Scientist: Let's start from the two sequences. The target is 4-oxalocrotonate tautomerase from Actinomycetota, possibly one domain of it.
Target: MPLWNVYYPEGAYTAEDKQEFAERITGTYTKYNLPAFYVSVMFHELPADTFYVGGEEASGYIRIWVDHIARRMPDEMSRWWMDQVNELIAPFTAERGHRWELHIDNTPMELWTIDGFYPPPADSDEEKRWARDNRPSHPVAT
Starting binder, 77 residues: SEEDEKGTPRERAERMAEKVLAKLFRLFIQGGSDDEEELARLFRLFYAYLEAAARIANGEDFEKSLEDLKDIWRQLN

Modelled complex:
């Protein structure tokens, strides 16, 4: 379920940039054994006259909206988590001299399906099978 | 584990911070736990190990505190 929406002005990212950015995002979740296909990254290229910040056309500005299936996080942990995510995106934001805005929403696990399947509990045998298969599946009858 | 006891006190504190973080991440992301208190305790333990590493790097003797943190880790792991 990690859903990433990256809104950028036309010309800010090449096709190679987007591939590398998406792989970097996905890798941070698969490092902790989330199935790779849980992670969706969408890039939204915005033409001139379609993206404004502070009433002005955006230039060198990236808008990033993330949604997670996550439980309520303690307040002190939230600050730390935001710092980690800002570090993750830095090669495509701060290191490029872009300005950016990042926010993260949470969605209850009960409001999430993939191909009509209800995803299994974290670290369950079913989740491990979905990770190996890189798709949702029923248990194999044996 | 035997790996957890290897290295300098600073290296041990950093390694434990990474172990706590790995557990914390799976419990927080994708609904691995609905126990907000457990998440808060794990986060504070992670931070405590990072703080211990930083204090040791600054020349402080913090090794007794590492033993106290191991007791908390055993309760939460």
């Amino acid at each position: 379920m990690p859903l990433w929406n990256v809104y950028y002005p036309e010309g800010a990212y090449t096709a190679e940039d987007k591939q590398e950015f998406a792989e970097r995002i996905t890798g941070t979740y698969t490092k902790y054994n989330l199935p790779a296909f849980y992670v969706s990254v969408m890039f939204h290229e915005l033409p001139a006259d379609t993206f404004y910040v502070g009433g002005e056309e955006a230039s060198g500005y990236i808008r990033i909206w993330v949604d997670h299936i996550a439980r309520r996080m303690p307040d002190e942990m939230s600050r730390w988590w935001m710092d980690q995510v800002n570090e993750l995106i830095a090669p495509f934001t701060a290191e490029r001299g872009h300005r950016w805005e990042l926010h993260i929403d949470n969605t209850p696990m009960e409001l999430w399906t993939i191909d009509g399947f209800y995803p299994p509990p974290a670290d369950s045998d079913e989740e491990k099978r979905w990770a190996r298969d890189n798709r949702p599946s029923h248990p194999v009858a044996t | 584990s035997e790996e957890d006891e290897k290295g300098t006190p600073r290296e041990r504190a950093e390694r434990m911070a990474e172990k706590v973080l790995a557990k914390l991440f799976r419990l927080f992301i994708q609904g691995g736990s609905d126990d907000e208190e457990e998440l808060a305790r794990l986060f504070r333990l992670f931070y405590a190990y990072l703080e211990a590493a930083a204090r040791i790097a600054n020349g402080e003797d913090f090794e007794k505190s590492l033993e106290d943190l191991k007791d908390i880790w055993r309760q939460l792991n």
Where does the binder sit?

Colleague: On a mostly greasy, aromatic surface with charges at its edges. The target offers Y29, Y32, M77, W80 and W81 as the greasy part, P74 beside them, the basic run R71 and R72, and the acidic residues E76, D123 and E127. The binder lays two helices and the loop between them across this. In helix 1, L21, L24, F25 and F28 face the greasy part, while R26 pairs with D123 and E127. The loop, roughly residues 29 to 35, runs past I69 and R71. In helix 2, F43 and F46 cover E76, M77 and W80.

All of this is computed: a structure prediction model supplies the poses, and its confidence in the interface stands in for the effect of each change. Nothing here is measured, and real binding is unknown.

Scientist: First variant: L21M, in helix 1. Does it weaken or strengthen predicted binding to the target?

Colleague: It strengthens it, clearly, so L21M becomes the running best. L21 rests on the target's W80; M21 reaches both M77 and W80. Methionine's longer, flexible side chain probably covers more of this greasy surface. The modelled pose also shifts: E18 gains an H-bond to W80, while R26 loses its salt bridge with D123. The new side chain may therefore not be the whole story.

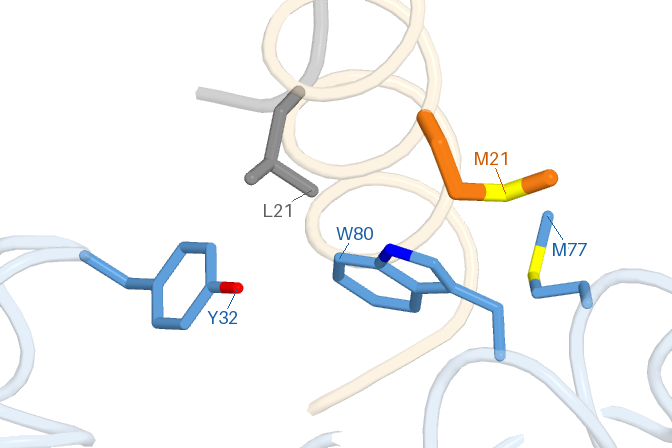
L21M in close-up, with the old side chain gray, the new one orange, and target residues Y32, M77 and W80 blue. These views use one predicted model apiece and draw its polar contacts as dashes; some don't hold up in repeat predictions, and the text doesn't count them.

Scientist: Next, D34G in the loop. Weaker or stronger, by prediction?

Colleague: Weaker, by a wide margin; the running best stays as it was. D34 packs against the target's R71, and G34 keeps only a backbone H-bond to it. Losing a negative charge beside an arginine is a likely cost. Contacts with W80 from E18, A22 and F25 disappear too.

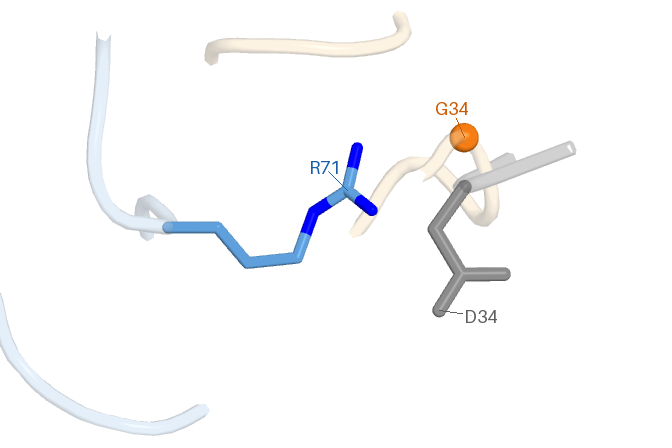
D34G in close-up, with target residue R71.

Scientist: One position earlier, S33G. Does it confer improved recognition in the model?

Colleague: No, predicted recognition worsens greatly, and the substitution is dropped. S33 meets R71 through a backbone H-bond, which G33 retains, so the direct contact doesn't explain the fall. Elsewhere, L27 loses its own backbone H-bond to R71, and A22 comes away from W80. Glycine's extra flexibility may unsettle the loop, but that is only a guess.

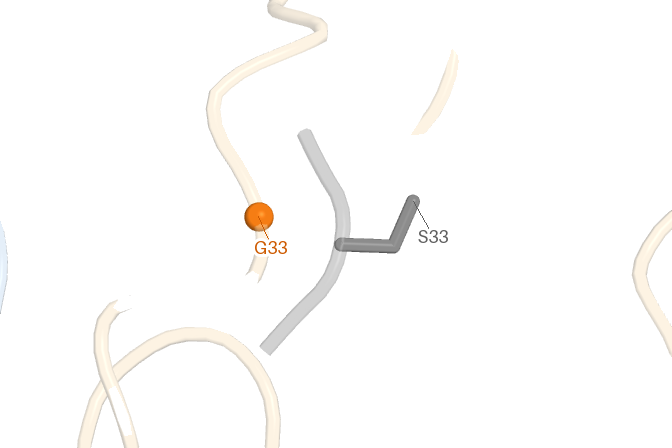
S33G in close-up, with no target residue near enough to be drawn.

Scientist: Over to helix 2. What is the predicted net effect when the running best is altered to give the F43L variant?

Colleague: A net loss in binding, so F43 stays. F43 packs on the target's P74 and M77, whereas L43 reaches only P74. The smaller, non-aromatic side chain probably covers too little. R26 regains its salt bridge with D123, but that doesn't make up the difference.

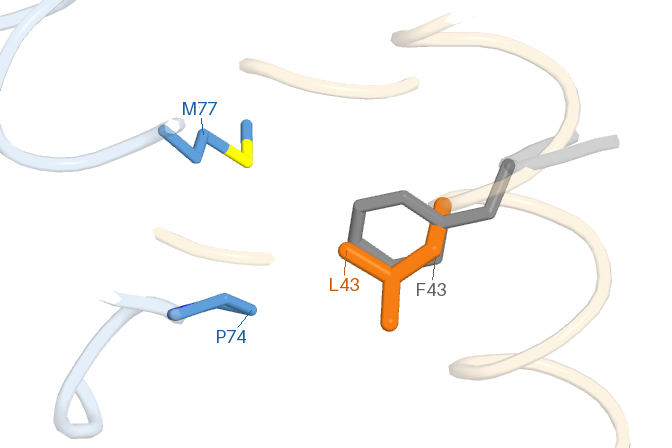
F43L in close-up, with target residues P74 and M77.

Scientist: Further along helix 2, should L50S be considered a gain-of-binding variant?

Colleague: No, predicted binding is neutral, and the running best is unchanged. L50 only grazes the target's E76, and S50 has no lasting contact at all. Y47 also stops packing on E76. Presumably there is little at stake at this edge of the interface.

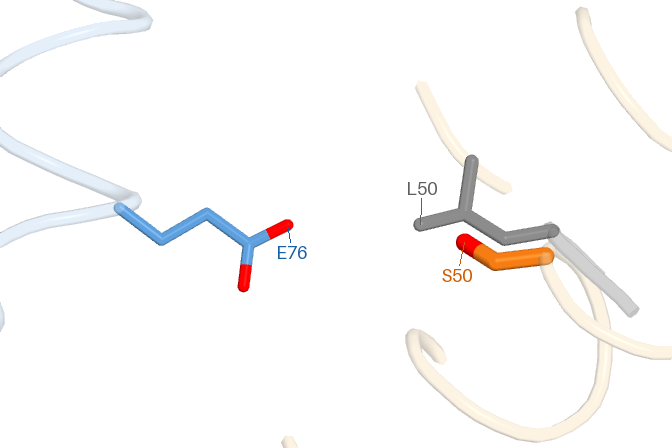
L50S in close-up, with target residue E76.

Scientist: Back to position 21, now with a polar side chain: M21Q. Does it weaken or strengthen predicted binding?

Colleague: It weakens it severely; M21 is kept. Q21 makes an H-bond to the target's Y32 and packs on Y32 and W80, but it gives up M77. A polar amide probably suits this greasy surface less well than methionine does. The pose shifts again, and although R26 regains its salt bridge with D123, the variant still falls far behind.

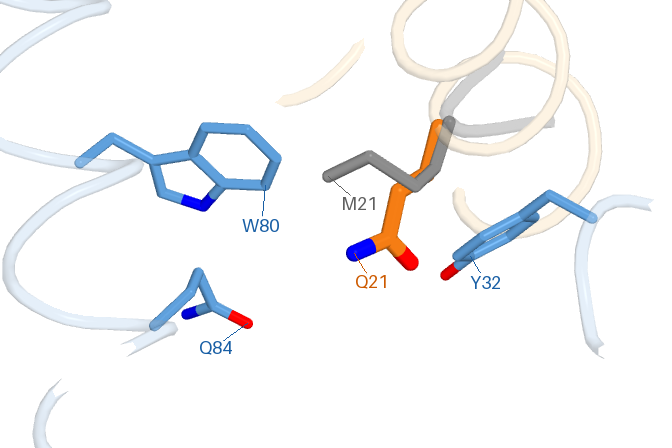
M21Q in close-up, the old binder laid onto the new pose, with target residues Y32, W80 and Q84.

Scientist: F46Q, in helix 2. Weaker or stronger in the prediction?

Colleague: Weaker, and not carried forward. F46 packs on the target's E76; Q46 forms an H-bond to it instead. Neighboring Y47 loses both its H-bond to E76 and its packing there. The likely reason is that one new polar contact doesn't repay the lost aromatic bulk.

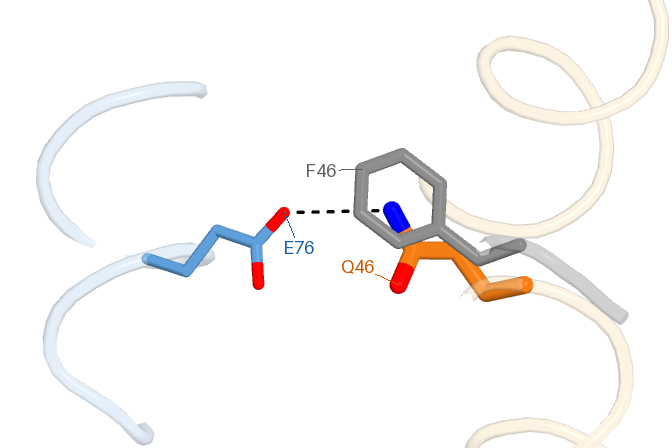
F46Q in close-up, with target residue E76.

Scientist: L24I in helix 1 keeps the side chain greasy and the same size. Does it confer improved recognition in the model?

Colleague: No, predicted recognition becomes far worse, and L24 remains. Yet I24 packs on the target's M77 more firmly than L24, which merely brushes it. The cost seems to lie elsewhere: the pose shifts, M21 loses M77, and E18 and A22 lose W80. Isoleucine's different shape may be behind this, but the contacts don't settle it.

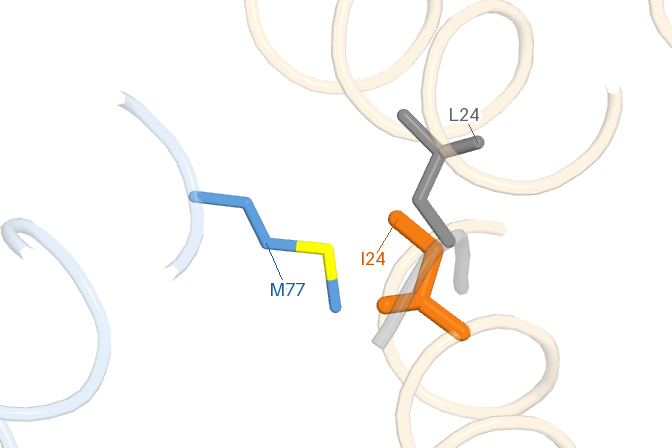
L24I in close-up, with target residue M77.

Scientist: Position 21 once more, with an aromatic ring. What is the predicted net effect of M21F on the running best?

Colleague: A net loss in binding; M21 holds its place. F21 touches Y32, M77, W80 and W81, two more target residues than M21 does. But E18 and A22 let go of W80, and F25 leaves M73. The bulkier ring may crowd its neighbors, so more contact at one position need not mean a better interface.

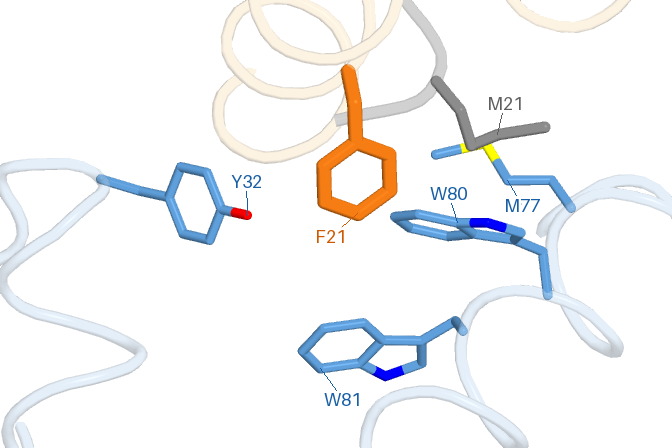
M21F in close-up, with target residues Y32, M77, W80 and W81.

Scientist: In the loop, should G31L be considered a gain-of-binding variant?

Colleague: No, it loses binding in the prediction, and G31 stays. G31 shares a backbone-to-backbone H-bond with the target's A122. L31 loses that and packs on R71, where a greasy side chain gains little from the arginine's charge. K23 picks up a salt bridge with D123, but the variant still ranks lower. Leucine's size is probably the problem in this tight spot.

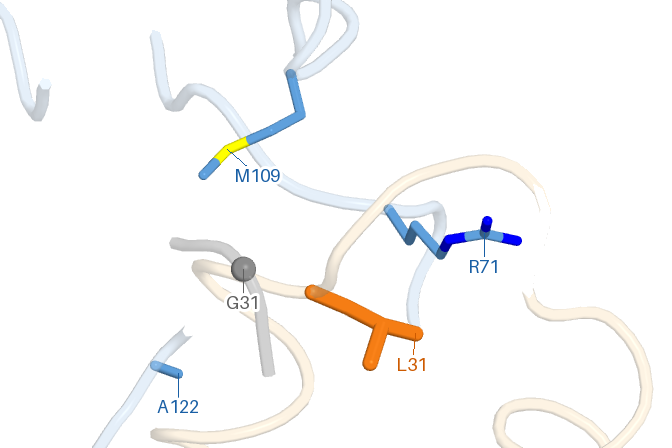
G31L in close-up, with target residues R71, M109 and A122.

Scientist: Position 43 again, this time F43Y. Does that weaken or strengthen predicted binding?

Colleague: It strengthens it, plainly, and F43Y joins L21M in the running best. F43 packs on P74 and M77. Y43 keeps P74, adds packing on R72, and its side chain H-bonds to the backbone of R72 and M73. The natural inference is that tyrosine keeps the aromatic ring and adds a hydroxyl for polar contacts that phenylalanine can't make. Salt bridges from K23 to D123 and from E36 to R72 also appear, though E18 loses its H-bond to W80.

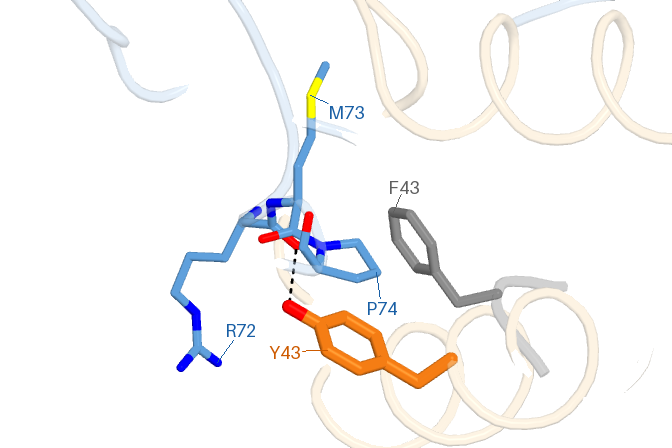
F43Y in close-up, the old binder laid onto the new pose, with target residues R72, M73 and P74.

Scientist: Q30G strips a loop side chain away entirely. Weaker or stronger, as modelled?

Colleague: Stronger, and it is carried forward. That is surprising at first, because Q30 packs on the target's M1, L34 and I69, and its side chain H-bonds to the backbone of I69. G30 keeps just the backbone-to-backbone H-bond with I69. In exchange, I29 packs on M1 and A70, and the backbone of D34 H-bonds to E110. Removing the bulk perhaps lets the loop settle closer.

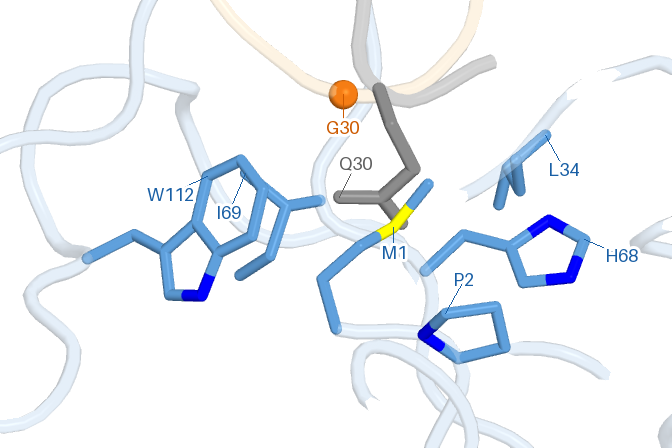
Q30G in close-up, with target residues M1, P2, L34, H68, I69 and W112.

Scientist: With Y43 now in place, does Y43D confer improved recognition in the model?

Colleague: No, predicted recognition worsens, so Y43 stays. D43 loses the H-bonds to the backbone of R72 and M73 and only skims P74. A small charged side chain likely can't replace an aromatic ring against that proline.

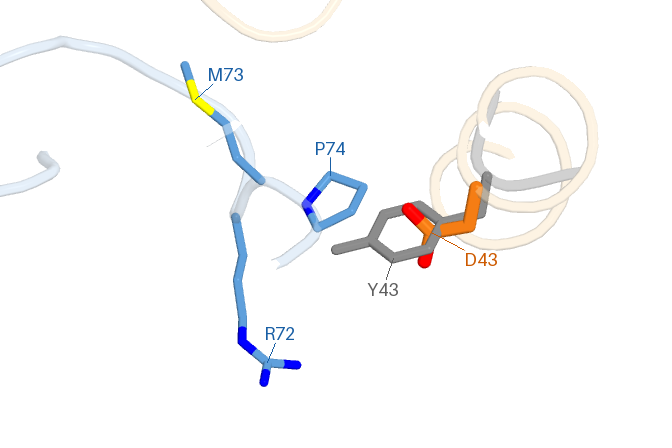
Y43D in close-up, with target residues R72, M73 and P74.

Scientist: K23P, in helix 1. What is the predicted net effect on the running best?

Colleague: A net loss in binding; K23 is retained. K23 forms a salt bridge with the target's D123, and P23 touches nothing steadily. R26 loses its salt bridge with D123 as well. The missing positive charge probably matters, but proline also tends to disrupt helices, and this variant can't separate the two.

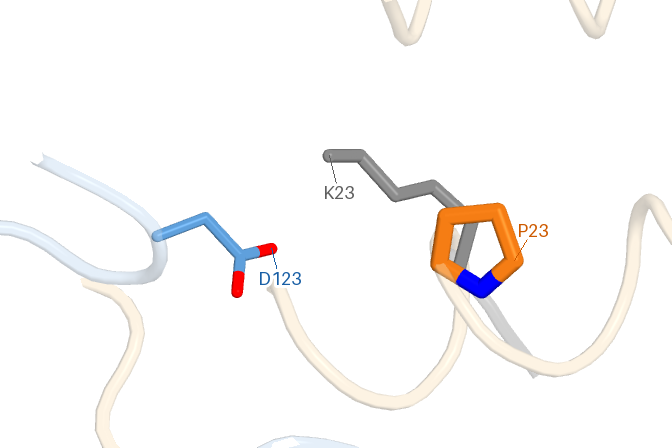
K23P in close-up, with target residue D123.

Scientist: Position 50 took a serine earlier. Should L50P be considered a gain-of-binding variant?

Colleague: No, it loses binding by prediction, and L50 stays. L50 packs on E76, and P50 has no steady contact. But S50 also lacked one and came out neutral, so the missing contact is unlikely to be the full reason. Proline's poor fit within a helix is the likelier one.

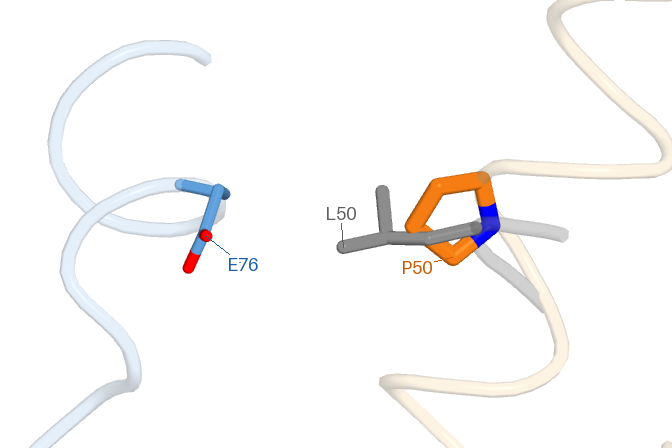
L50P in close-up, with target residue E76.

Scientist: And D35S, next door to the sensitive D34. Does it weaken or strengthen predicted binding?

Colleague: Neither; it's steady, and the running best stands. D35 barely reaches R71, and S35 doesn't reach it at all. So little contact is lost that a flat result is unsurprising.

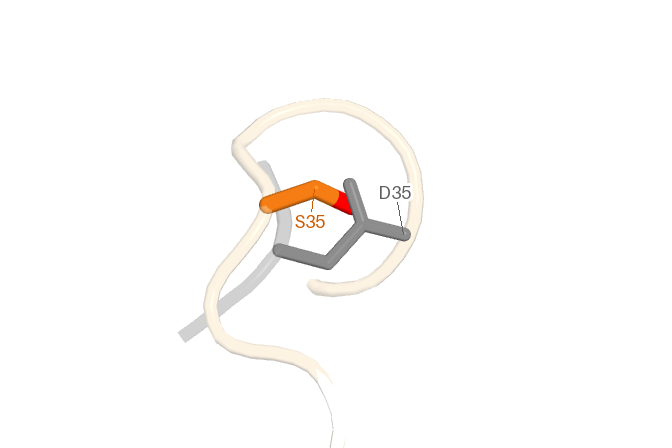
D35S in close-up, with no target residue near enough to be drawn.

Scientist: Which design finishes as the overall best?

Colleague: The one carrying L21M, F43Y and Q30G, predicted to be far better than the starting binder.
Final binder: SEEDEKGTPRERAERMAEKVMAKLFRLFIGGGSDDEEELARLYRLFYAYLEAAARIANGEDFEKSLEDLKDIWRQLN

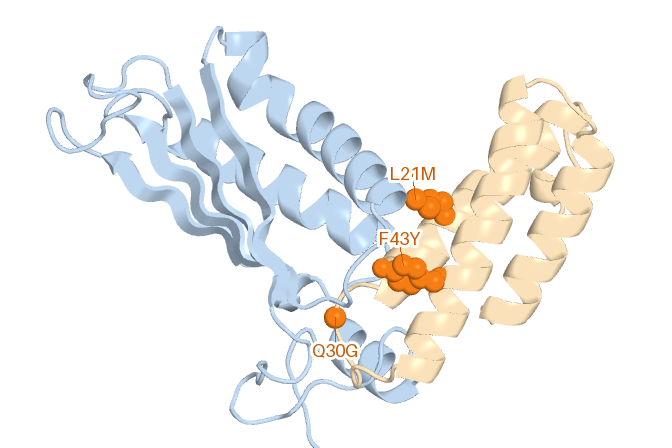
The whole final complex, with the target pale blue, the binder pale orange, and the side chains that differ from the start shown as orange spheres.

Scientist: So what does this target want from a binder?

Colleague: The predictions favor a greasy helix 1 against Y32, M77 and W80. Position 21 wants methionine: leucine, glutamine and phenylalanine all rank lower. Position 24 wants leucine rather than isoleucine, for reasons the contacts leave open. F25 and F28 sit at the center of the modelled interface but are untested. At the acidic edge, K23 and R26 pair with D123; replacing K23 with proline hurts, though charge and helix disruption are entangled there.

In the loop, small is favored at 30 and 31, but glycine is no general remedy: it is costly at 33 and 34. Keep S33, and keep D34 near R71, even though it also lies close to the like-charged E110. Position 35 tolerates serine.

In helix 2, position 43 wants an aromatic ring that can also form H-bonds, so tyrosine beats phenylalanine, and leucine and aspartate fall short of the aromatic each replaced. Position 46 favors phenylalanine over glutamine. Position 50 accepts leucine or serine but not proline.

Above all, avoid polar side chains facing M77 and W80, and don't judge a substitution by its own contacts alone. M21F and L24I both gain local contact and still rank lower.